The target here is a DUF3599 domain-containing protein from Flavonifractor, and the site to be recognized is a patch of β-strands edged by loops. Its difficulty is its mixed character. Target residues L60, L62, I90, W100 and I102 offer greasy and aromatic surface, while R58, R104 and K106 set positive charge among them. On the loops, the acidic E38 sits next to the basic R39. A binder must cover the greasy parts without stranding its own polar groups, and must put negative charge where the arginines can use it.

Target sequence: MNRTLLGTMLRRYGQSVTVTDCDGGQTDTRAFVQPILERGETDLQVHPTPLGTRRGDRYLYLGAAEVPLRAGDRVEGLGLTFRVQTAQPIPVGDAISHWWAILRVKGETEP

The binder is a nanobody, a single antibody domain that reaches its target mainly through three loops, CDR1, CDR2 and CDR3. Residues are numbered sequentially along each chain, not by an antibody scheme.

Starting nanobody: QVQLQESGGGSVQAGGSLRLSCVASGSISSIVITDWYRQAPGKQRELVAGISNNGNIIYGDFVKGRFTISRDNAKNTVYLQMDSLKPEDTAVYYCAALVPITPIQVDDYWGHGTQVTVSS

Computed backbone of the complex, before any changes:
């Protein structure tokens, strides 16, 4: 585990996920994964959908520097399967601190 | 703040085409993803297509090559070209933009929607 503050927080507070790259390689890791809540933008709030806001289709991913992500990778965790829509490394100084990504819910993990 | 304005909706016969536009204004340099969603009456909102600031594109499964998302950075506009339209594509189409606020928080902004009606 990375000894940085983020690595400690991922170890203590992150979720277990499996990342599958485009070649089918799987990596079990810890990541902070949380839903992106629909912002209460005034214009959106005055035009609600009949089903309300579905706040589980987009997720923020913060993960270990040693586990790179690319668009198109799969992430499984939280009982869900995700597709990486975009990912980027976040540098601090001359090293990568963590990976930042936006995930899309592809479906529920099979029961 | 980001504001999004959709245009290009309308009525068309099955098999026809429409091009939707989403023009972004305001604090647009922070947008990382722009999406098209749609919602038909009585159905859940579903992703149609999305494009990231570095050009990565995704499509909803139902698109099956019929729609194409693209971006013109000079005009701050994201397009959805919809070809081979079917009556089941009838819906309100919404543009949404995703903006990072802090290292751990992302907000999204939504347009008002544009109606697409495909008659059989």
């Amino acid at each position: 585990m990375n000894r940085t503050l983020l690595g400690t927080m991922l170890r203590r507070y992150g979720q277990s996920v499996t990342v599958t790259d485009c070649d089918g390689g799987q990596t079990d890791t810890r990541a902070f994964v949380q839903p992106i809540l629909e912002r209460g933008e005034t214009d959106l709030q005055v035009h609600p959908t009949p089903l309300g806001t579905r706040r589980g289709d987009r997720y923020l991913y913060l993960g270990a520097a040693e586990v790179p992500l690319r668009a198109g990778d799969r992430v499984e965790g939280l009982g869900l399967t995700f597709r990486v829509q975009t990912a980027q490394p976040i540098p601090v100084g001359d090293a990568i601190s963590h990976w930042w990504a936006i995930l899309r819910v592809k479906g529920e993990t099979e029961p | 703040q980001v504001q999004l304005q959709e245009s290009g909706g309308g009525s068309v016969q099955a098999g026809g085409s429409l091009r939707l536009s989403c023009v972004a204004s305001g604090s647009i340099s922070s947008i990382v993803i722009t999406d098209w969603y749609r919602q038909a009456p009585g159905k859940q909102r579903e992703l149609v297509a999305g494009i990231s600031n570095n050009g990565n594109i995704i499509y909803g499964d139902f698109v099956k090559g019929r729609f194409t998302i693209s971006r013109d950075n000079a005009k701050n506009t994201v397009y959805l070209q919809m070809d081979s339209l079917k009556p089941e594509d009838t819906a309100v189409y919404y543009c949404a933009a995703l903006v990072p606020i802090t290292p751990i928080q992302v907000d999204d902004y939504w347009g008002h929607g544009t109606q697409v009606t495909v008659s059989s």

Everything reported here, shapes and effects alike, was computed by a structure prediction model; nobody has measured binding. In the starting model, nanobody D35 forms salt bridges with target R58 and R104, while V32 and P100 rest against target W100. Each mutant below changes the current lead, the best design so far.

The first mutation is L to D at position 98, in CDR3. The leucine nestles against target I36 and the carbon chain of target R58. The mutant scores below the starting design, which remains the current lead. No dependable placement emerges for D98, so its contacts can't be read. A likely reason is that a small charged group replaces greasy surface beside I36, even with an arginine close by.

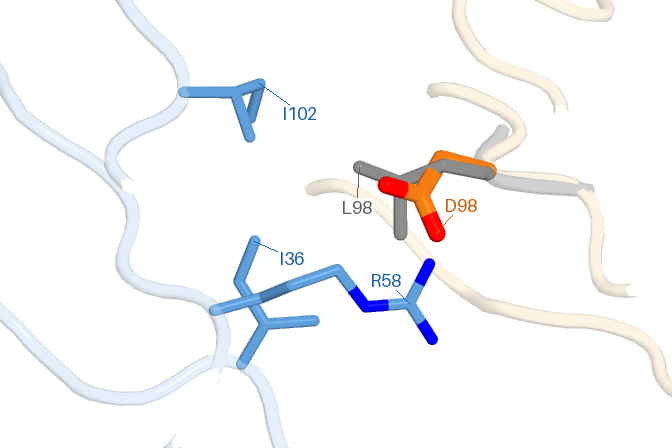
L98D, with the old side chain in gray, the new one in orange and target residues I36, R58 and I102 in blue. In every panel, a dashed line is a polar contact in that particular model; the text follows the consensus of the predictions, so the two can differ.

Next comes P to F at position 103, also in CDR3, where the proline only grazes target L60, L62 and W100. Predicted affinity hardly moves, and the current lead stays. F103 does gain contact with target L62 and H98, but the nanobody shifts, and Y37 and D108 give up packing against target D57 and E38. The gains and losses may simply offset each other.

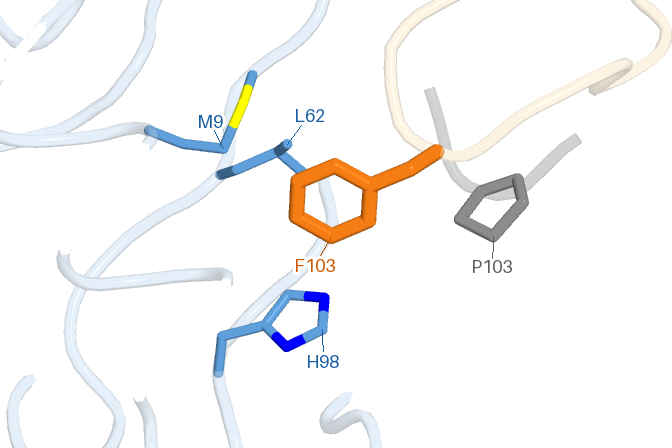
P103F beside target residues M9, L62 and H98.

At position 105 in CDR3, the mutation is Q to E. The glutamine sits at the margin of the interface, with only a light touch on target L60. This mutant comes out behind in the prediction and is set aside. The model gives E105 no reliable position. The change adds a negative charge near a greasy leucine, which may be the cost, though the contacts can't confirm it.

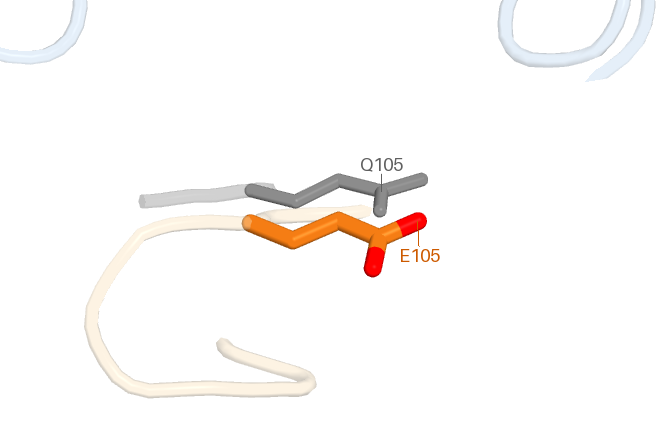
Q105E, where no target residue lies close enough to be drawn.

In CDR2, position 58 changes from I to T. The isoleucine lies over target Q85 and R104, covering the carbon portions of both. The mutation is predicted to be damaging, and I58 stays in the lead. T58 isn't placed with confidence. Threonine is smaller and more polar, so it probably covers this surface less well.

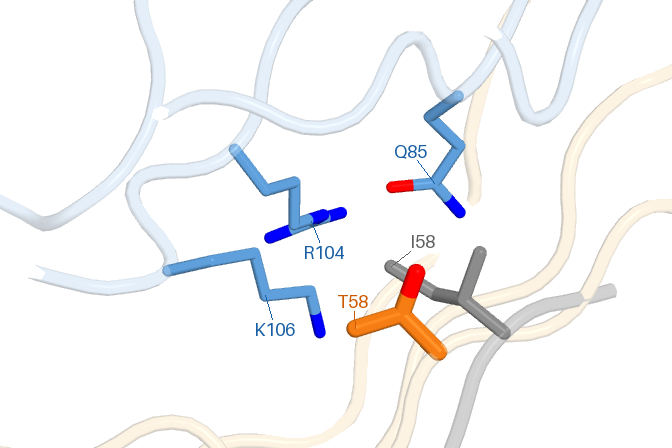
I58T near target residues Q85, R104 and K106.

The mutation at position 35 in CDR1 is D to Y. The aspartate is the charged anchor described above, and it also hydrogen-bonds to target Q85. Predicted affinity falls, and the current lead is unchanged. Y35 has no trustworthy pose, but tyrosine carries no negative charge and can't replace salt bridges to two arginines, which is the likeliest explanation.

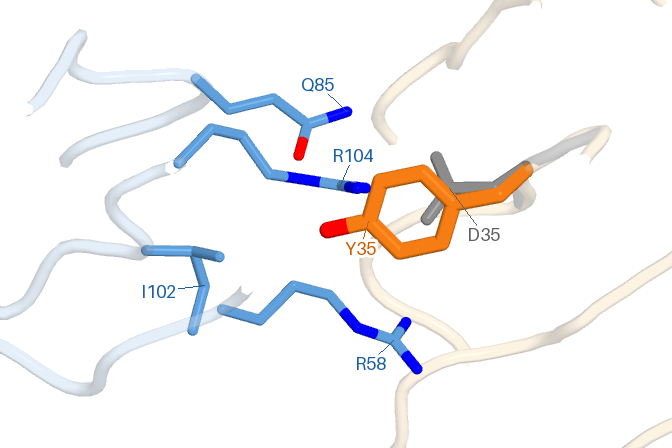
D35Y, laid onto the earlier design's pose, with target residues R58, Q85, I102 and R104.

Position 56 in CDR2 goes from N to F. The asparagine makes one modest contact, with target A71. The mutant scores above the starting design and becomes the current lead. F56 spreads over target A71, G72, R83 and Q85, and the pose shifts, costing some contacts elsewhere, among them the one between S52 and target T86. The broad aromatic ring probably covers more of this surface than the small polar side chain could.

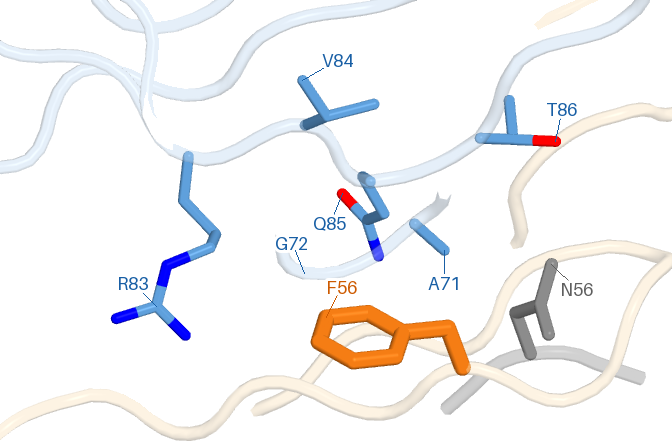
N56F among target residues A71, G72, R83, V84, Q85 and T86.

With F56 in place, the mutation at position 100 in CDR3 is P to K. The proline rests on target W100, which happens to share its number. The change is predicted to be advantageous, and K100 enters the lead. The lysine stays against the tryptophan and adds a hydrogen bond to target Q88. Its long chain, greasy along its length and charged at its tip, plausibly suits a site where an aromatic ring adjoins a polar residue. S52 also regains its contact with target T86.

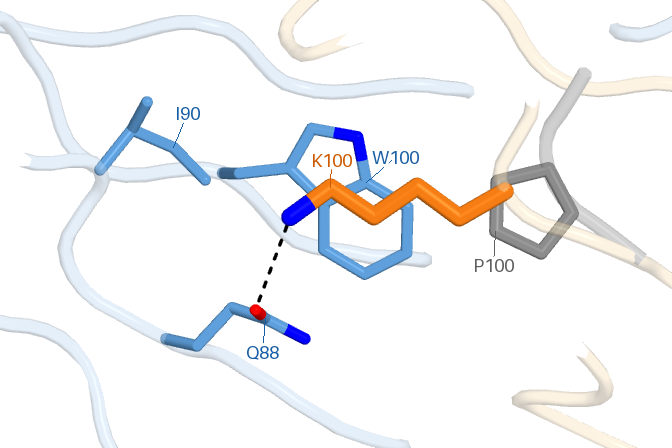
P100K beside target residues Q88, I90 and W100.

That serine, at position 52 in CDR2, now changes from S to T, which adds a single methyl group. In the current lead it sits against target T86. The predicted loss is large, and serine is kept. The model finds no firm placement for T52. Since the chemistry is otherwise so similar, the added bulk is the natural suspect, perhaps because there is little spare room here.

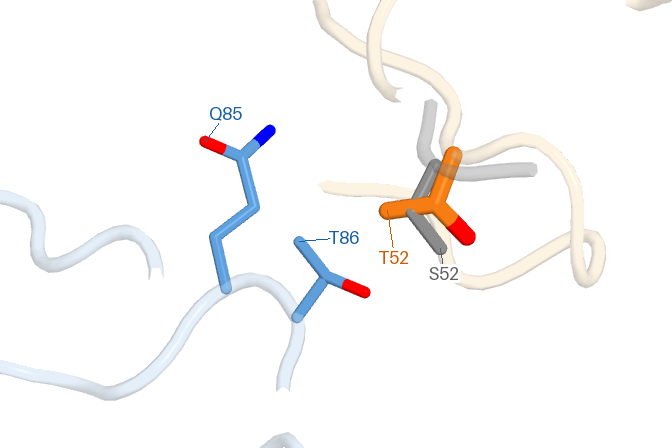
S52T near target residues Q85 and T86.

At position 104 in CDR3, the mutation is I to V, a trim of one carbon. The isoleucine packs against target L62. The mutation is predicted to be tolerated, with no real change in affinity, and the lead keeps its isoleucine. V104 holds the same contact, as expected of two greasy side chains that differ so little in size.

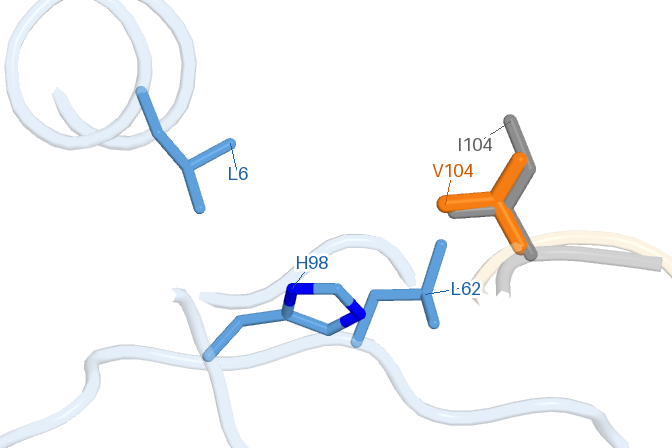
I104V beside target residues L6, L62 and H98.

Position 52 is tried again, this time from S to L. The serine still touches target T86, and leucine is both larger and greasier. This mutant falls far behind the current lead, which doesn't change. L52 has no dependable pose either. Threonine is polar and leucine is not, so the feature the two replacements share is size, and that strengthens the inference that the spot is tight.

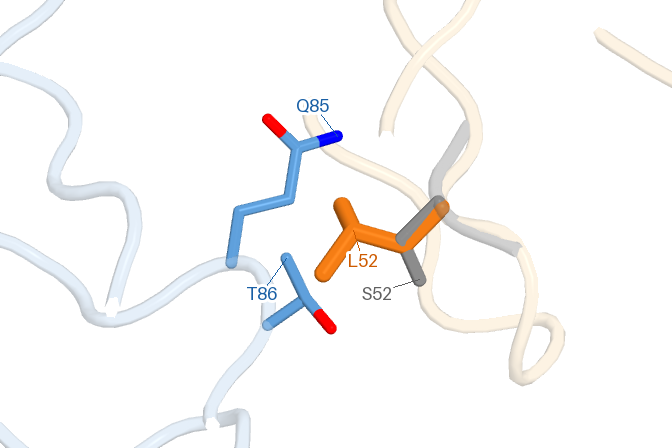
S52L, laid onto the earlier design's pose, with target residues Q85 and T86.

In CDR1, position 32 changes from V to E. The valine rests against target W100. The mutant comes out ahead in the prediction, and E32 joins the lead. The glutamate keeps the contact with the tryptophan and gains a hydrogen bond to target Q88. The likely benefit is that a polar group now reaches a polar partner without giving up the aromatic surface.

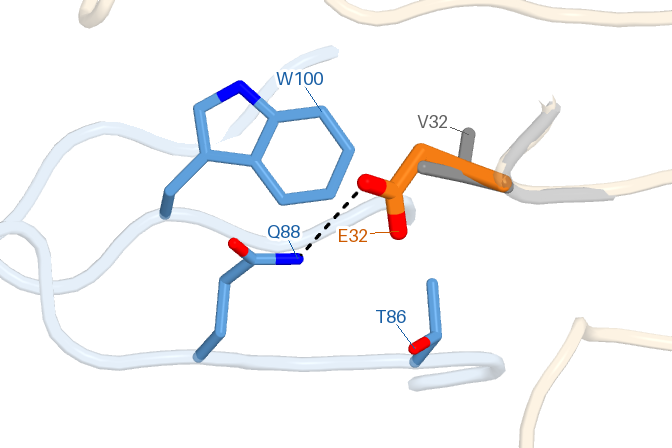
V32E with target residues T86, Q88 and W100.

The next mutation, at position 107 in CDR3, is D to Q. The aspartate forms a salt bridge with target R39. Even so, predicted affinity rises, and Q107 is carried forward. The glutamine makes no lasting contact with the target, so the interface doesn't explain the gain. It shows only that this salt bridge isn't essential in the model.

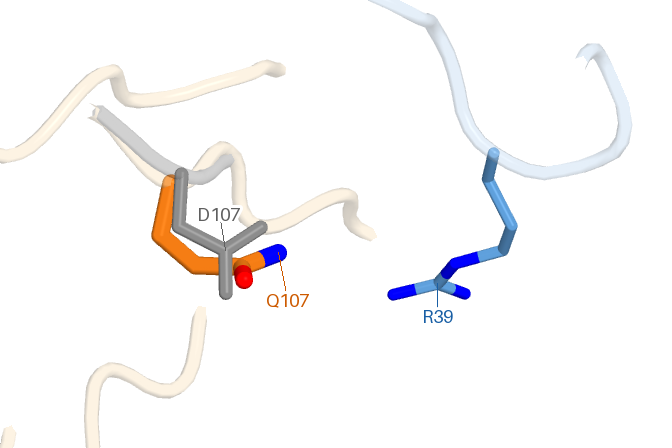
D107Q near target residue R39.

Position 59 in CDR2 goes from Y to D. The tyrosine merely brushes target K106. The prediction puts this mutant level with the current lead, so the tyrosine stays. A hydrogen bond to K106 does appear, but it comes from the backbone of residue 59, not from the new acidic side chain. Opposite charges alone evidently don't secure a gain at this edge.

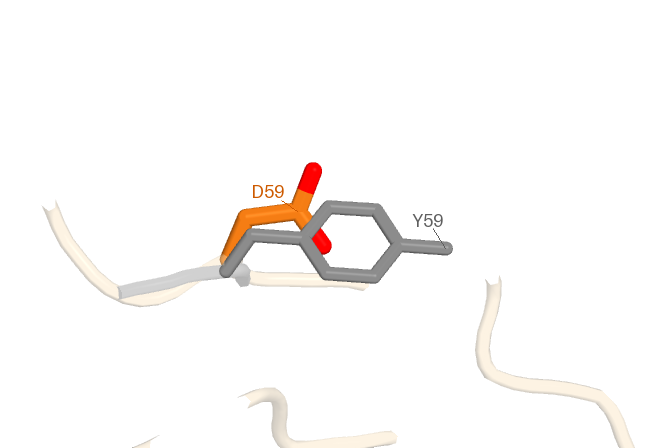
Y59D, where no target residue lies close enough to be drawn.

At position 109 in CDR3, the mutation is Y to N. The tyrosine has only a slight contact with target R39. Yet the mutant scores below the current lead, and Y109 is retained. N109 has no stable contact with the target, and neighboring D108 no longer packs against target R58. Losing the larger aromatic side chain may unsettle this part of the loop.

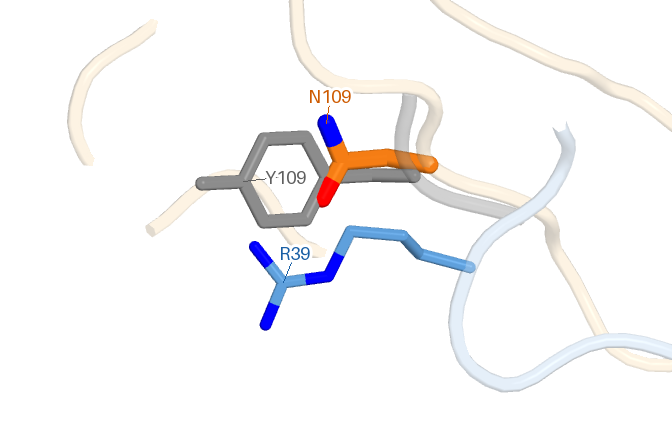
Y109N near target residue R39.

The mutation at position 56 is now F to L. In the current lead, F56 covers target A71, G72 and Q85, and its backbone hydrogen-bonds to Q85. Predicted affinity drops, and phenylalanine remains. L56 still reaches A71 and Q85, but the contact with G72 and the backbone hydrogen bond are gone, as is packing between nanobody L47 and target R104. Leucine is greasy too, so the flat breadth of the aromatic ring seems to matter.

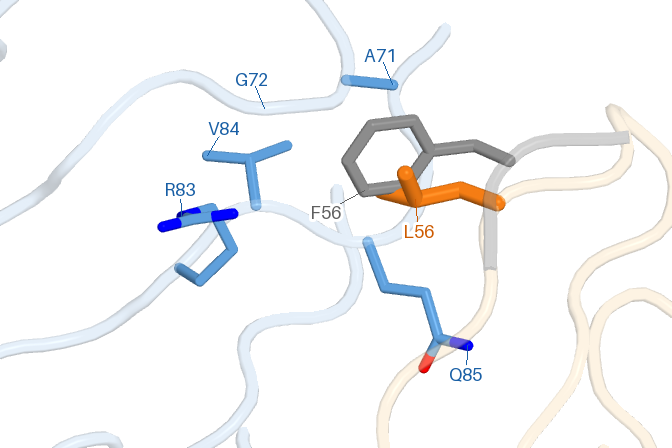
F56L among target residues A71, G72, R83, V84 and Q85.

Finally, position 32 changes from E to W. The glutamate hydrogen-bonds to target Q88 and lies against target W100. The mutant is predicted to be severely damaging, and E32 stays. W32 touches more of the target, including T86, Q88, W100, A101 and I102, but the hydrogen bond to Q88 is lost. So are contacts elsewhere, among them D108 with R58 and P103 with I90. The bulky ring probably gains its local contacts at the expense of the wider fit.

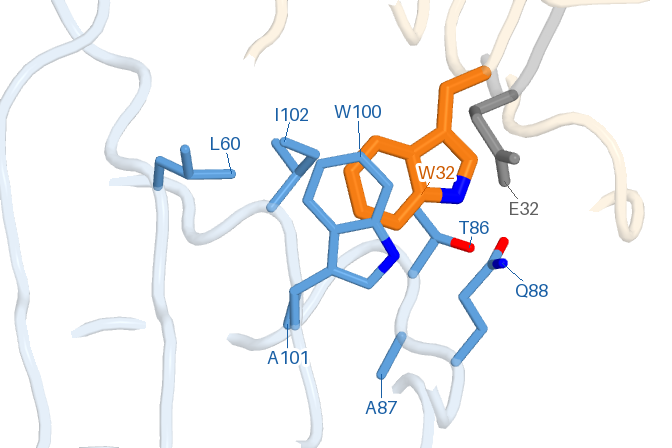
E32W with target residues L60, T86, A87, Q88, W100, A101 and I102.

The best design overall therefore carries V32E, N56F, P100K and D107Q, and is predicted to be far better than the starting nanobody.

Final nanobody: QVQLQESGGGSVQAGGSLRLSCVASGSISSIEITDWYRQAPGKQRELVAGISNNGFIIYGDFVKGRFTISRDNAKNTVYLQMDSLKPEDTAVYYCAALVKITPIQVQDYWGHGTQVTVSS

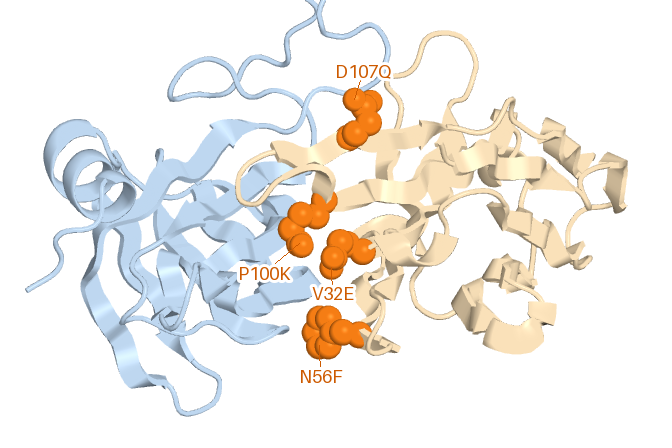
The whole final complex, with the target in pale blue, the nanobody in pale orange and the side chains that differ from the start as orange spheres.

What the predictions favor at this site is a binder that meets each kind of surface on its own terms. Around target R58 and R104 they favor negative charge: D35 pairs with R104 in the final model and D108 with R58, although only D35 was tested directly. Over target A71, G72 and Q85 they favor a broad aromatic at position 56, with phenylalanine ahead of both asparagine and leucine. Beside target W100 and Q88 they favor side chains that can lie along the ring and still offer a polar end, as E32 and K100 do; a bulky tryptophan at position 32 is to be avoided.

Greasy side chains suit positions 98 and 58, where aspartate and threonine respectively fared worse. Position 104 accepts isoleucine or valine against target L62. Position 52 is best left as serine, since both larger replacements were heavily penalized.

At the rim, the lessons are less certain. Y109 and Q105 seem worth keeping despite their slight contacts, position 59 is indifferent to the one change tried, and the gain from glutamine at 107 has no visible cause. The broader caution is that counting contacts can mislead: in these predictions, W32 touches more and does far worse, while Q107 gives up a salt bridge and does better.